# Mutational analysis of a minibinder against CbiX

The target is the cobalamin biosynthesis protein CbiX from Clostridiaceae.

Target sequence: MKKGLLIIGHGSRSNEAKKGFSDMIDIVKEKTDKYIIKGAYMEISRPFIPEVVEEMVNEDIKDITVVPYFLYEGIHIKEDIPHIIKELDNKYEEVNFKISKPLGVEPVLGDILLERAESVN

Starting binder sequence: MEELEKALKILEEILEELEEMLEEVYEAIDTDPENYKELRLLSIRLIMAYADVHAAKKKVEKAIAANQ

Predicted complex (target, then binder):
């Protein structure tokens, strides 16, 4: 059974921000073969969430785990992403969606911050 | 065949119009805090519509390719 991993970025007009997100998706792809992994944006930049979910459905993916690439829970996490996923769940009755917590507070991010502080010396 | 190519052109025009509408809504979100929630929900509806039209375009493209 094919499993999908949909990583959601906020969206940005900045090409540098878009490349950063794309590079992060590539890193996740290198770390596992268990998922068909795709990225989508919440707003502003294509591809949007519904476009990418439609691609996944056309690839016969029936389990989609949604992971927001956000450091904090805000209105997008609490309202917008659940709203969009509910609409898609109604549209694709055969697909099972799960939404994870965002990145949030993680000890490894603390390590990265300290490494960055040291890098300027 | 001619009808499919006409449909494709119309769908492409609709996608362009939806992109322009989204840009206008995003600009309004930045400048109209009183309507922030309504404008945000409108952008979501337009994104859903965009995806539907884009899916229809892909189906027309597939039909054109099948009828060389």
């Amino acid at each position: 059974m094919k499993k999908g991993l949909l990583i959601i970025g906020h969206g940005s007009r900045s090409n540098e921000a878009k490349k950063g997100f794309s590079d992060m998706i590539d890193i996740v792809k290198e770390k596992t073969d268990k998922y068909i992994i795709k990225g989508a944006y919440m707003e502003i930049s294509r591809p949007f969430i519904p476009e990418v979910v439609e691609e996944m459905v056309n690839e016969d993916i029936k389990d989609i785990t949604v992971v927001p690439y956000f450091l904090y829970e805000g209105i997008h996490i609490k309202e917008d992403i659940p709203h969009i996923i509910k609409e898609l769940d109604n549209k694709y009755e055969e697909v099972n969606f799960k939404i994870s917590k965002p990145l949030g507070v993680e000890p490894v991010l603390g390590d990265i911050l300290l490494e960055r502080a040291e890098s300027v010396n | 065949m001619e009808e499919l190519e006409k449909a494709l052109k119309i769908l492409e025009e609709i996608l362009e119009e939806l992109e322009e509408m989204l840009e206008e809504v995003y600009e309004a979100i930045d400048t109209d805090p009183e309507n922030y929630k309504e404008l945000r929900l409108l952008s979501i509806r337009l994104i859903m519509a965009y995806a539907d039209v884009h899916a229809a375009k892909k189906k027309v493209e597939k039909a054109i390719a099948a009828n060389q």

All structures and effects are computed, not measured, with each effect drawn from a comparison of predicted interfaces.

## Step 1. p.Glu19Phe and p.Tyr26Trp

Versus the starting design, the p.Glu19Phe/p.Tyr26Trp variant is predicted to be the stronger binder, and it becomes the working design. In the binder's first helix, Glu19 only grazes target Arg46, whereas Phe19 rests against target Phe48. Trp26 keeps the tyrosine's contacts with target Glu43 and Ile44, trades a hydrogen bond to the Ile44 backbone for one to Glu43, and also reaches Phe48. Both rings plausibly help cover this loop's nonpolar side chains.

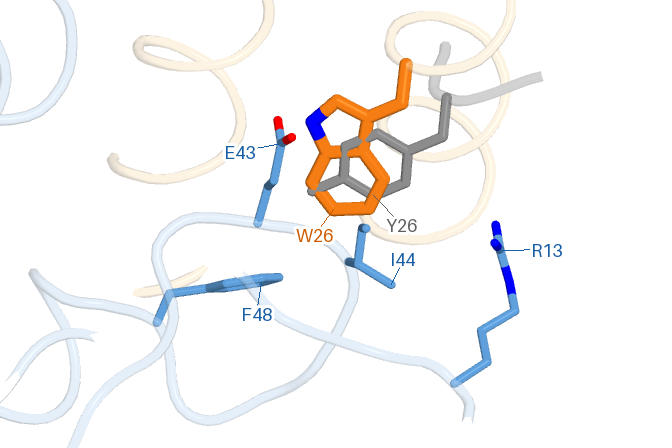
Close-up of p.Tyr26Trp with target Arg13, Glu43, Ile44 and Phe48, showing the old side chain in gray, the new one in orange and target residues in blue. The close-ups each come from a single predicted structure, whose polar contacts are dashed; the text follows the consensus of the predictions, so the two can differ.

## Step 2. p.Ile44Arg

The p.Ile44Arg variant's predicted affinity is lower than that of the working design, which is retained. Ile44, in the binder's second helix, lies against target Asp80, His83 and Ile84. Arginine forms a salt bridge with Asp80, but binder Arg40 loses its own to target Glu79. A compact hydrophobic group may suit this site better than a charge that is costly to strip of water.

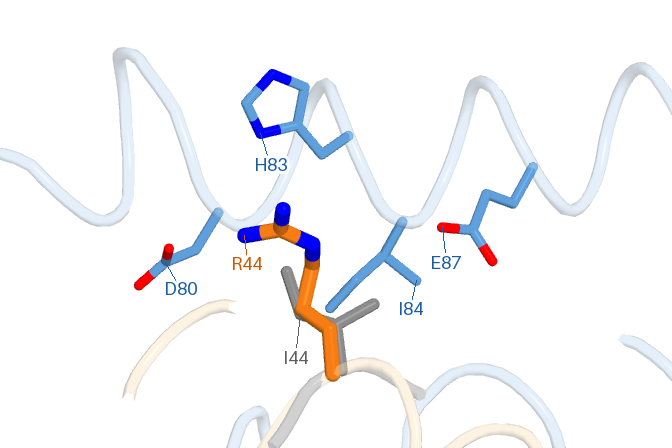
p.Ile44Arg beside target Asp80, His83, Ile84 and Glu87.

## Step 3. p.Ile44Arg and p.His54Tyr

The binder carrying p.Ile44Arg and p.His54Tyr underperforms the working design in modelled binding and is set aside. Binder Arg44 pairs with target Asp80 but does not hold Ile84. Binder Tyr54 preserves the histidine's hydrogen bond to target Arg46 and leans against that residue. Since Arg44 is unfavorable alone, the result says little about the tyrosine.

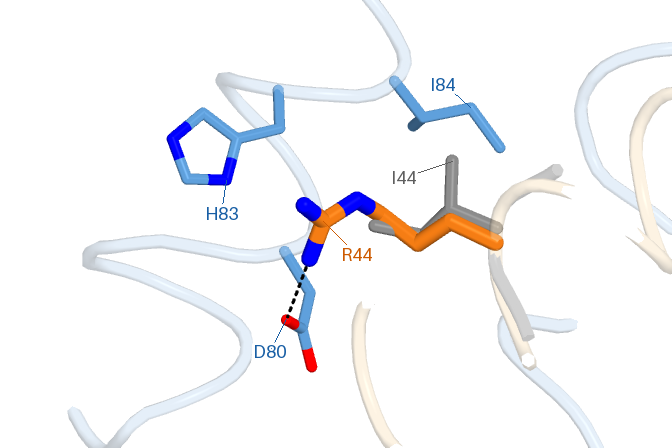
p.Ile44Arg with target Asp80, His83 and Ile84.

## Step 4. p.Ile44Arg and p.Lys62Arg

With p.Ile44Arg and p.Lys62Arg installed, the design is expected to be an inferior binder, and neither mutation is kept. Binder Arg44 now hydrogen-bonds to target His83 and pairs with Glu87 instead of Asp80. Neither residue at binder position 62 holds a contact, so Arg44 is the likelier cause.

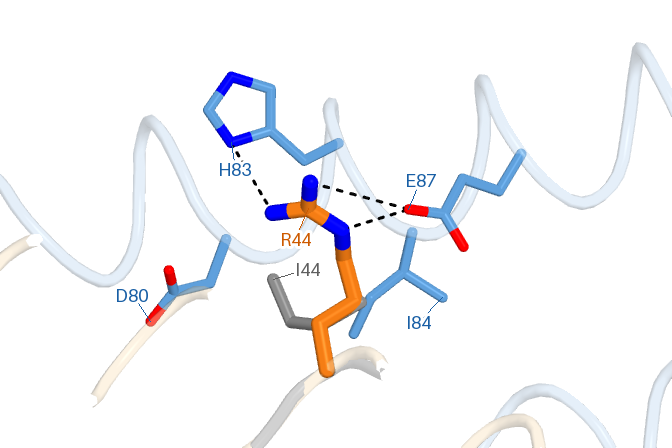
p.Ile44Arg among target Asp80, His83, Ile84 and Glu87.

## Step 5. p.Ala51Asn and p.Ala55Asn

Together, p.Ala51Asn and p.Ala55Asn make predicted binding far weaker and are dropped. In the binder's second helix, Ala51 sits against target Pro50 and Glu51, and Ala55 against Glu54. Both asparagines hydrogen-bond to Glu54, but binder Leu22 leaves target Phe48, and binder Tyr50 loses its hydrogen bond to target Arg46. Larger polar groups may crowd the closely apposed helices.

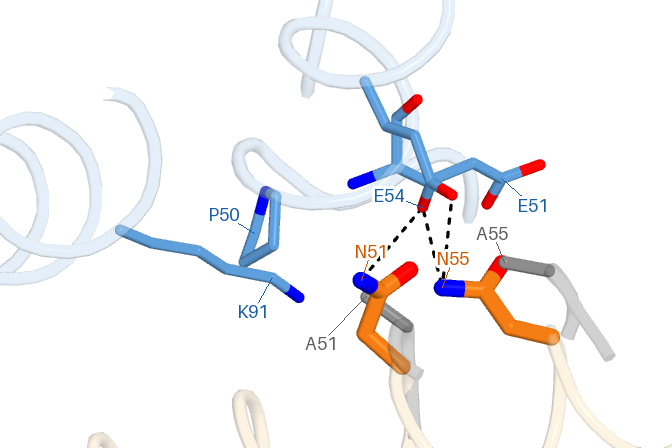
p.Ala51Asn and p.Ala55Asn facing target Pro50, Glu51, Glu54 and Lys91.

## Step 6. p.Glu5Tyr

Versus the working design, the p.Glu5Tyr variant is predicted to be about as good a binder, and it is not adopted. Neither side chain engages the target from this position near the binder's N terminus. Binder Ala55 loses contact with target Glu54 at no evident cost.

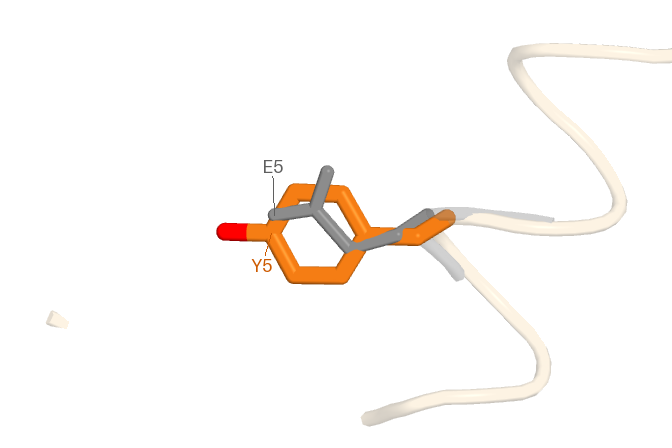
p.Glu5Tyr, with no target residue near enough to draw.

## Step 7. p.Phe19Glu and p.Arg45Lys

The computed affinity of the p.Phe19Glu/p.Arg45Lys variant is lower, so the working design stands. Binder Lys45 preserves the arginine's salt bridge to target Glu87, whereas binder Glu19 gives up target Phe48 and finds no lasting partner. The missing aromatic contact is the more plausible cause.

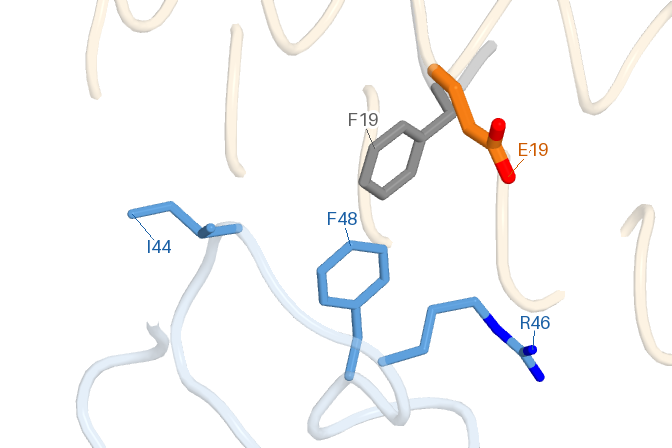
p.Phe19Glu near target Ile44, Arg46 and Phe48.

## Step 8. p.Lys62Arg

The binder carrying p.Lys62Arg alone roughly matches the working design in predicted binding and does not replace it. This position, late in the binder's second helix, makes no persistent contact with either side chain. The result supports blaming Arg44 in step 4.

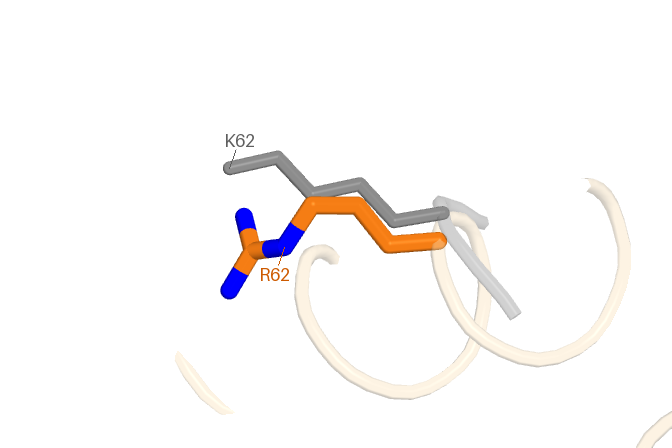
p.Lys62Arg, with no target residue within drawing range.

## Step 9. p.Ala51Gly and p.His54Tyr

With p.Ala51Gly and p.His54Tyr installed, the variant is predicted to be a superior binder and becomes the working design. Binder Gly51 only brushes target Pro50 and Lys91. Binder Tyr54 abandons the histidine's bond to target Arg46, lying along Glu51, Glu54 and Glu55 and hydrogen-bonding to Glu55. Binder Glu16 and Phe19 now engage Arg46, while some hydrophobic contacts lapse, including that of binder Ile44 with target Ile84. Removing the alanine's methyl group may let the helix settle differently, but neither mutation is isolated.

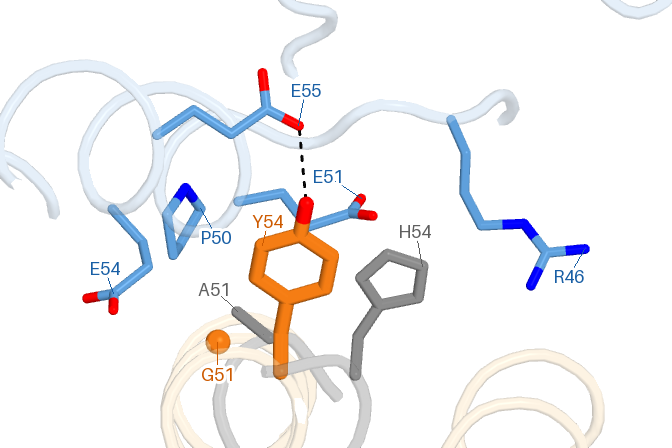
p.His54Tyr and p.Ala51Gly with target Arg46, Pro50, Glu51, Glu54 and Glu55.

## Step 10. p.Phe19Glu

Alone, p.Phe19Glu makes modelled binding weaker and is not kept. Binder Phe19 covers target Arg46 and Phe48, while glutamate barely reaches Arg46, and the salt bridge from binder Glu16 to Arg46 disappears. Despite the nearby positive charge, this position appears to prefer a ring to an acid.

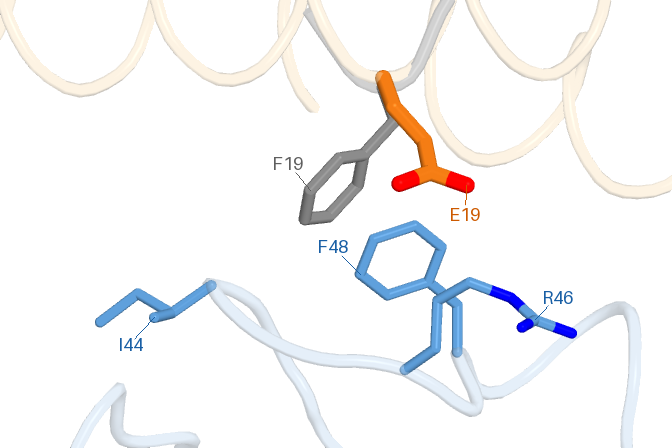
p.Phe19Glu beside target Ile44, Arg46 and Phe48.

## Step 11. p.Gly51Pro

Versus the working design, the p.Gly51Pro variant is predicted to be a far weaker binder and is discarded. Glycine lightly touches target Pro50 and Lys91, but with proline the binder cannot be placed reliably. Proline lacks a backbone amide hydrogen and probably distorts the helix carrying much of the interface.

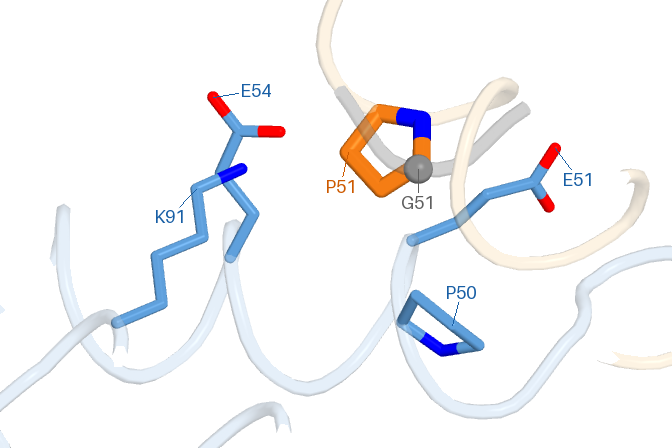
p.Gly51Pro with target Pro50, Glu51, Glu54 and Lys91.

## Step 12. p.Glu16Lys and p.Phe19Ala

The p.Glu16Lys/p.Phe19Ala variant's expected affinity is far lower, leaving the working design unchanged. Binder Lys16 forfeits the salt bridge to target Arg46 and may repel it, while binder Ala19 reaches neither Arg46 nor Phe48. Binder Trp26 also loses its hydrogen bond to target Glu43. A new salt bridge from binder Glu23 to target Arg13 evidently does not compensate.

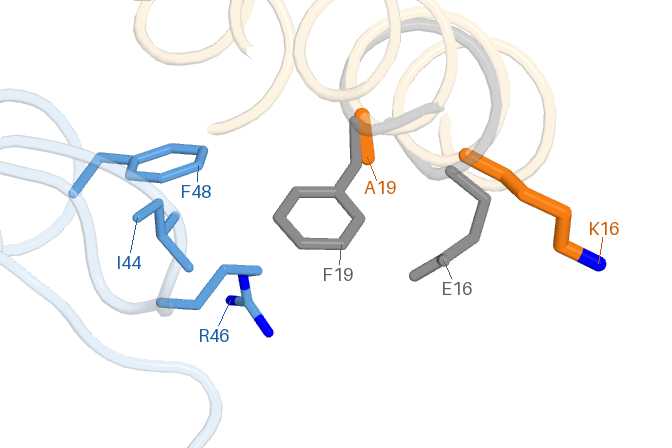
p.Phe19Ala and p.Glu16Lys opposite target Ile44, Arg46 and Phe48.

## Step 13. p.Met48Leu

The binder carrying p.Met48Leu outperforms the working design in predicted binding and replaces it. In the second helix, Leu48 retains the methionine's contacts with target Ile84 and Glu87 but not Leu88, and binder Ile44 regains target Ile84. The branched, less flexible leucine may fit this patch more snugly.

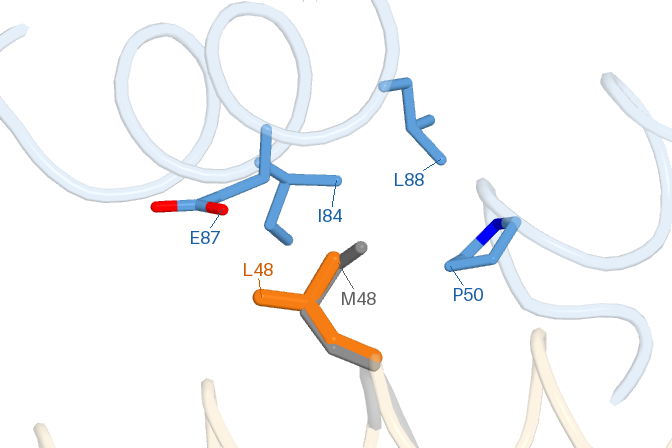
p.Met48Leu with target Pro50, Ile84, Glu87 and Leu88.

## Step 14. p.Ile44Arg and p.Lys58Ala

With p.Ile44Arg and p.Lys58Ala installed, the design is modelled as an inferior binder and is not retained. Binder Arg44 pairs with target Glu79 and Asp80 but leaves Ile84, and binder Arg40 gives up Glu79 while gaining target Glu43 and His76. Binder position 58 only skims target Glu54 and Asn58 either way, again implicating the arginine.

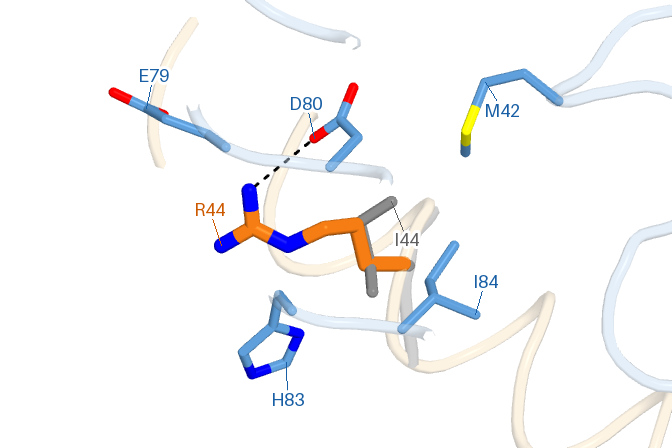
p.Ile44Arg near target Glu79, Asp80, His83 and Ile84.

## Step 15. p.Glu16Ala and p.Ile44Arg

Combining p.Glu16Ala with p.Ile44Arg makes predicted binding weaker, and the working design stays. Binder Ala16 cannot pair with target Arg46 as the glutamate does. Binder Arg44 bonds to target Asp80 and His83 but loses Ile84, while binder Arg40 releases target Ile75 and Glu79. Both mutations may contribute.

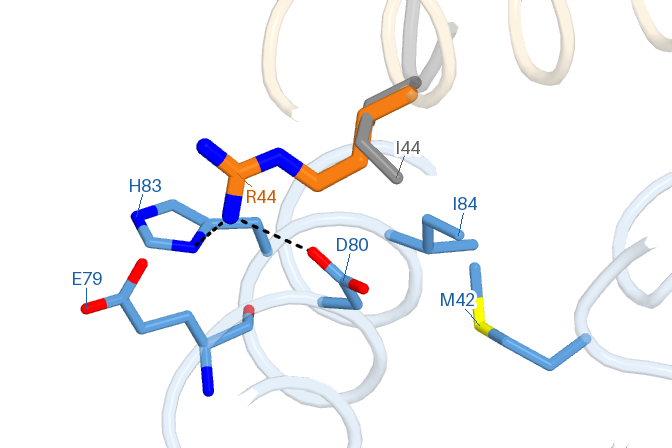
p.Ile44Arg alongside target Glu79, Asp80, His83 and Ile84.

## Step 16. p.Lys62Arg

Versus the current working design, the p.Lys62Arg variant is expected to bind about equally well and is not carried forward. Unlike the lysine, binder Arg62 now hydrogen-bonds to target Asn58. At the interface edge, such a bond probably gains little over one with water.

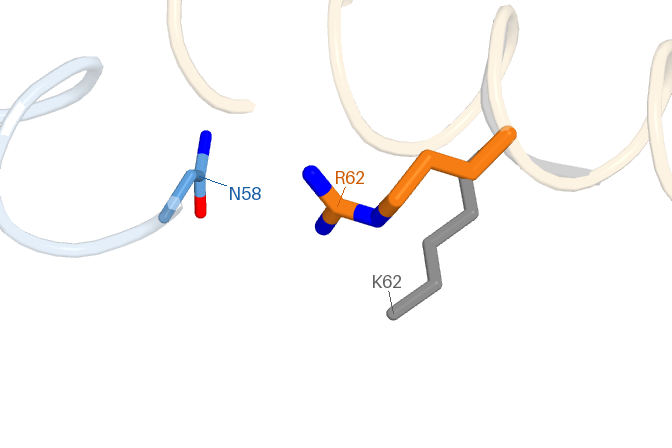
p.Lys62Arg next to target Asn58.

## Step 17. p.Glu12Lys and p.Lys62Arg

The predicted affinity of the p.Glu12Lys/p.Lys62Arg variant is about the same, so the working design remains. Binder position 12 has no regular partner with either charge. Binder Arg62 again reaches target Asn58, and binder Lys58 pairs with target Glu55, without apparent benefit.

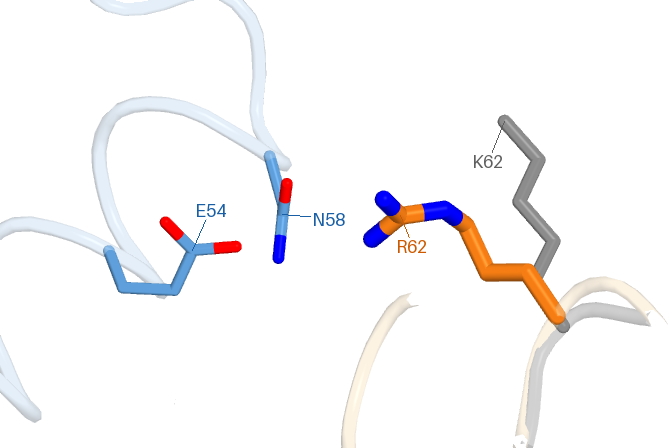
p.Lys62Arg with target Glu54 and Asn58.

## Step 18. p.Leu41Lys and p.Tyr54His

The binder carrying p.Leu41Lys and p.Tyr54His underperforms the working design in computed binding and is passed over. Binder Lys41 loses the leucine's faint contact with target His83. Binder His54 hydrogen-bonds to target Glu51 but, unlike tyrosine, does not extend to Glu54 and Glu55. Binder Leu48 also leaves target Ile84. The smaller ring may explain the decline, although it is not tested alone.

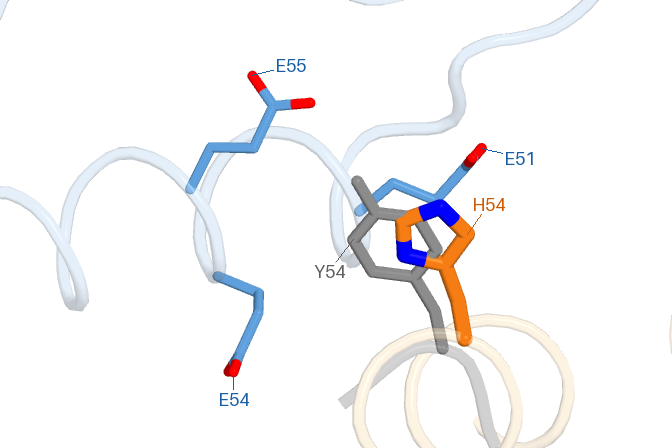
p.Tyr54His facing target Glu51, Glu54 and Glu55.

## Step 19. p.Phe19Trp and p.Leu48Glu

With p.Phe19Trp and p.Leu48Glu installed, the variant is predicted to be an inferior binder and is not kept. Binder Trp19 adds target Ile44 and Ser45 to the phenylalanine's contacts, though binder Trp26 loses its hydrogen bond to target Glu43. Binder Glu48 exchanges contact with target Ile84 and Glu87 for a hydrogen bond to His83. An acid probably suits this partly hydrophobic, partly acidic patch poorly, but the tryptophan's own effect is unresolved.

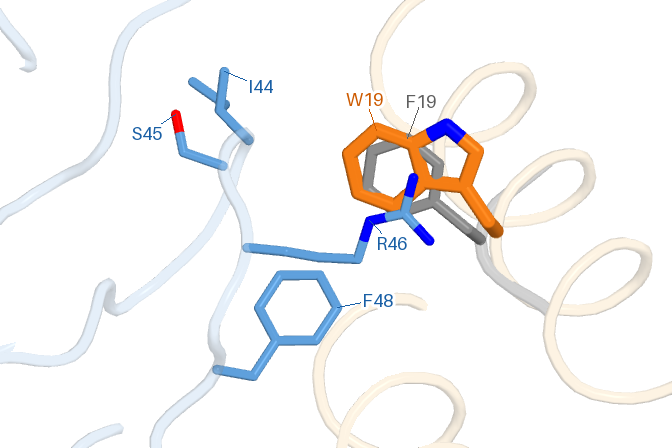
p.Phe19Trp with target Ile44, Ser45, Arg46 and Phe48.

## Final design and target preferences

The best design is that of step 13, carrying p.Glu19Phe, p.Tyr26Trp, p.Met48Leu, p.Ala51Gly and p.His54Tyr. Its interface is modelled with confidence, and it is predicted to bind far better than the starting design.

Final binder sequence: MEELEKALKILEEILEELFEMLEEVWEAIDTDPENYKELRLLSIRLILAYGDVYAAKKKVEKAIAANQ

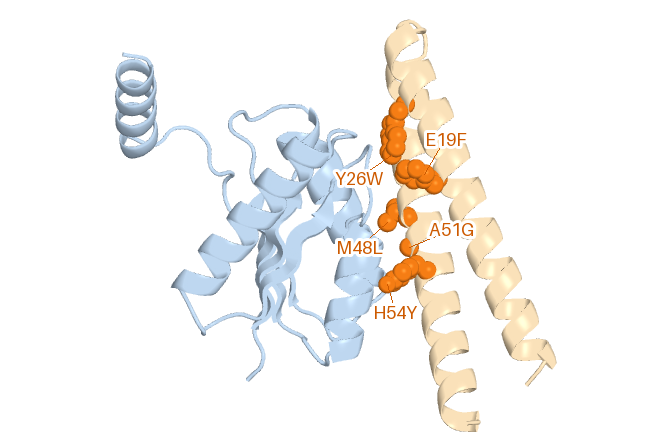
The final complex, with the target in pale blue, the binder in pale orange and side chains that differ from the start as orange spheres.

The predictions favor aromatic residues at binder positions 19 and 26, flanking Leu22, over the target loop from Glu43 to Phe48. Binder Glu16 and Tyr50 secure that loop's Arg46. Against target Ile84, they favor branched hydrophobic residues at binder positions 44 and 48. Binder Arg40 supplies a complementary charge for target Glu79 and Asp80, as binder Asp52 does for target Lys91, though neither is varied here. Along target Pro50 to Glu55, they favor small residues at binder positions 51 and 55, with Gly51 accompanied by Tyr54.

The predictions disfavor arginine at binder position 44 despite its salt bridges, glutamate at 19, proline at 51 and paired asparagines at 51 and 55. Combined mutations also caution against lysine at 16, alanine at 19 and glutamate at 48. The substitutions tried at peripheral positions 5, 12 and 62 make little predicted difference.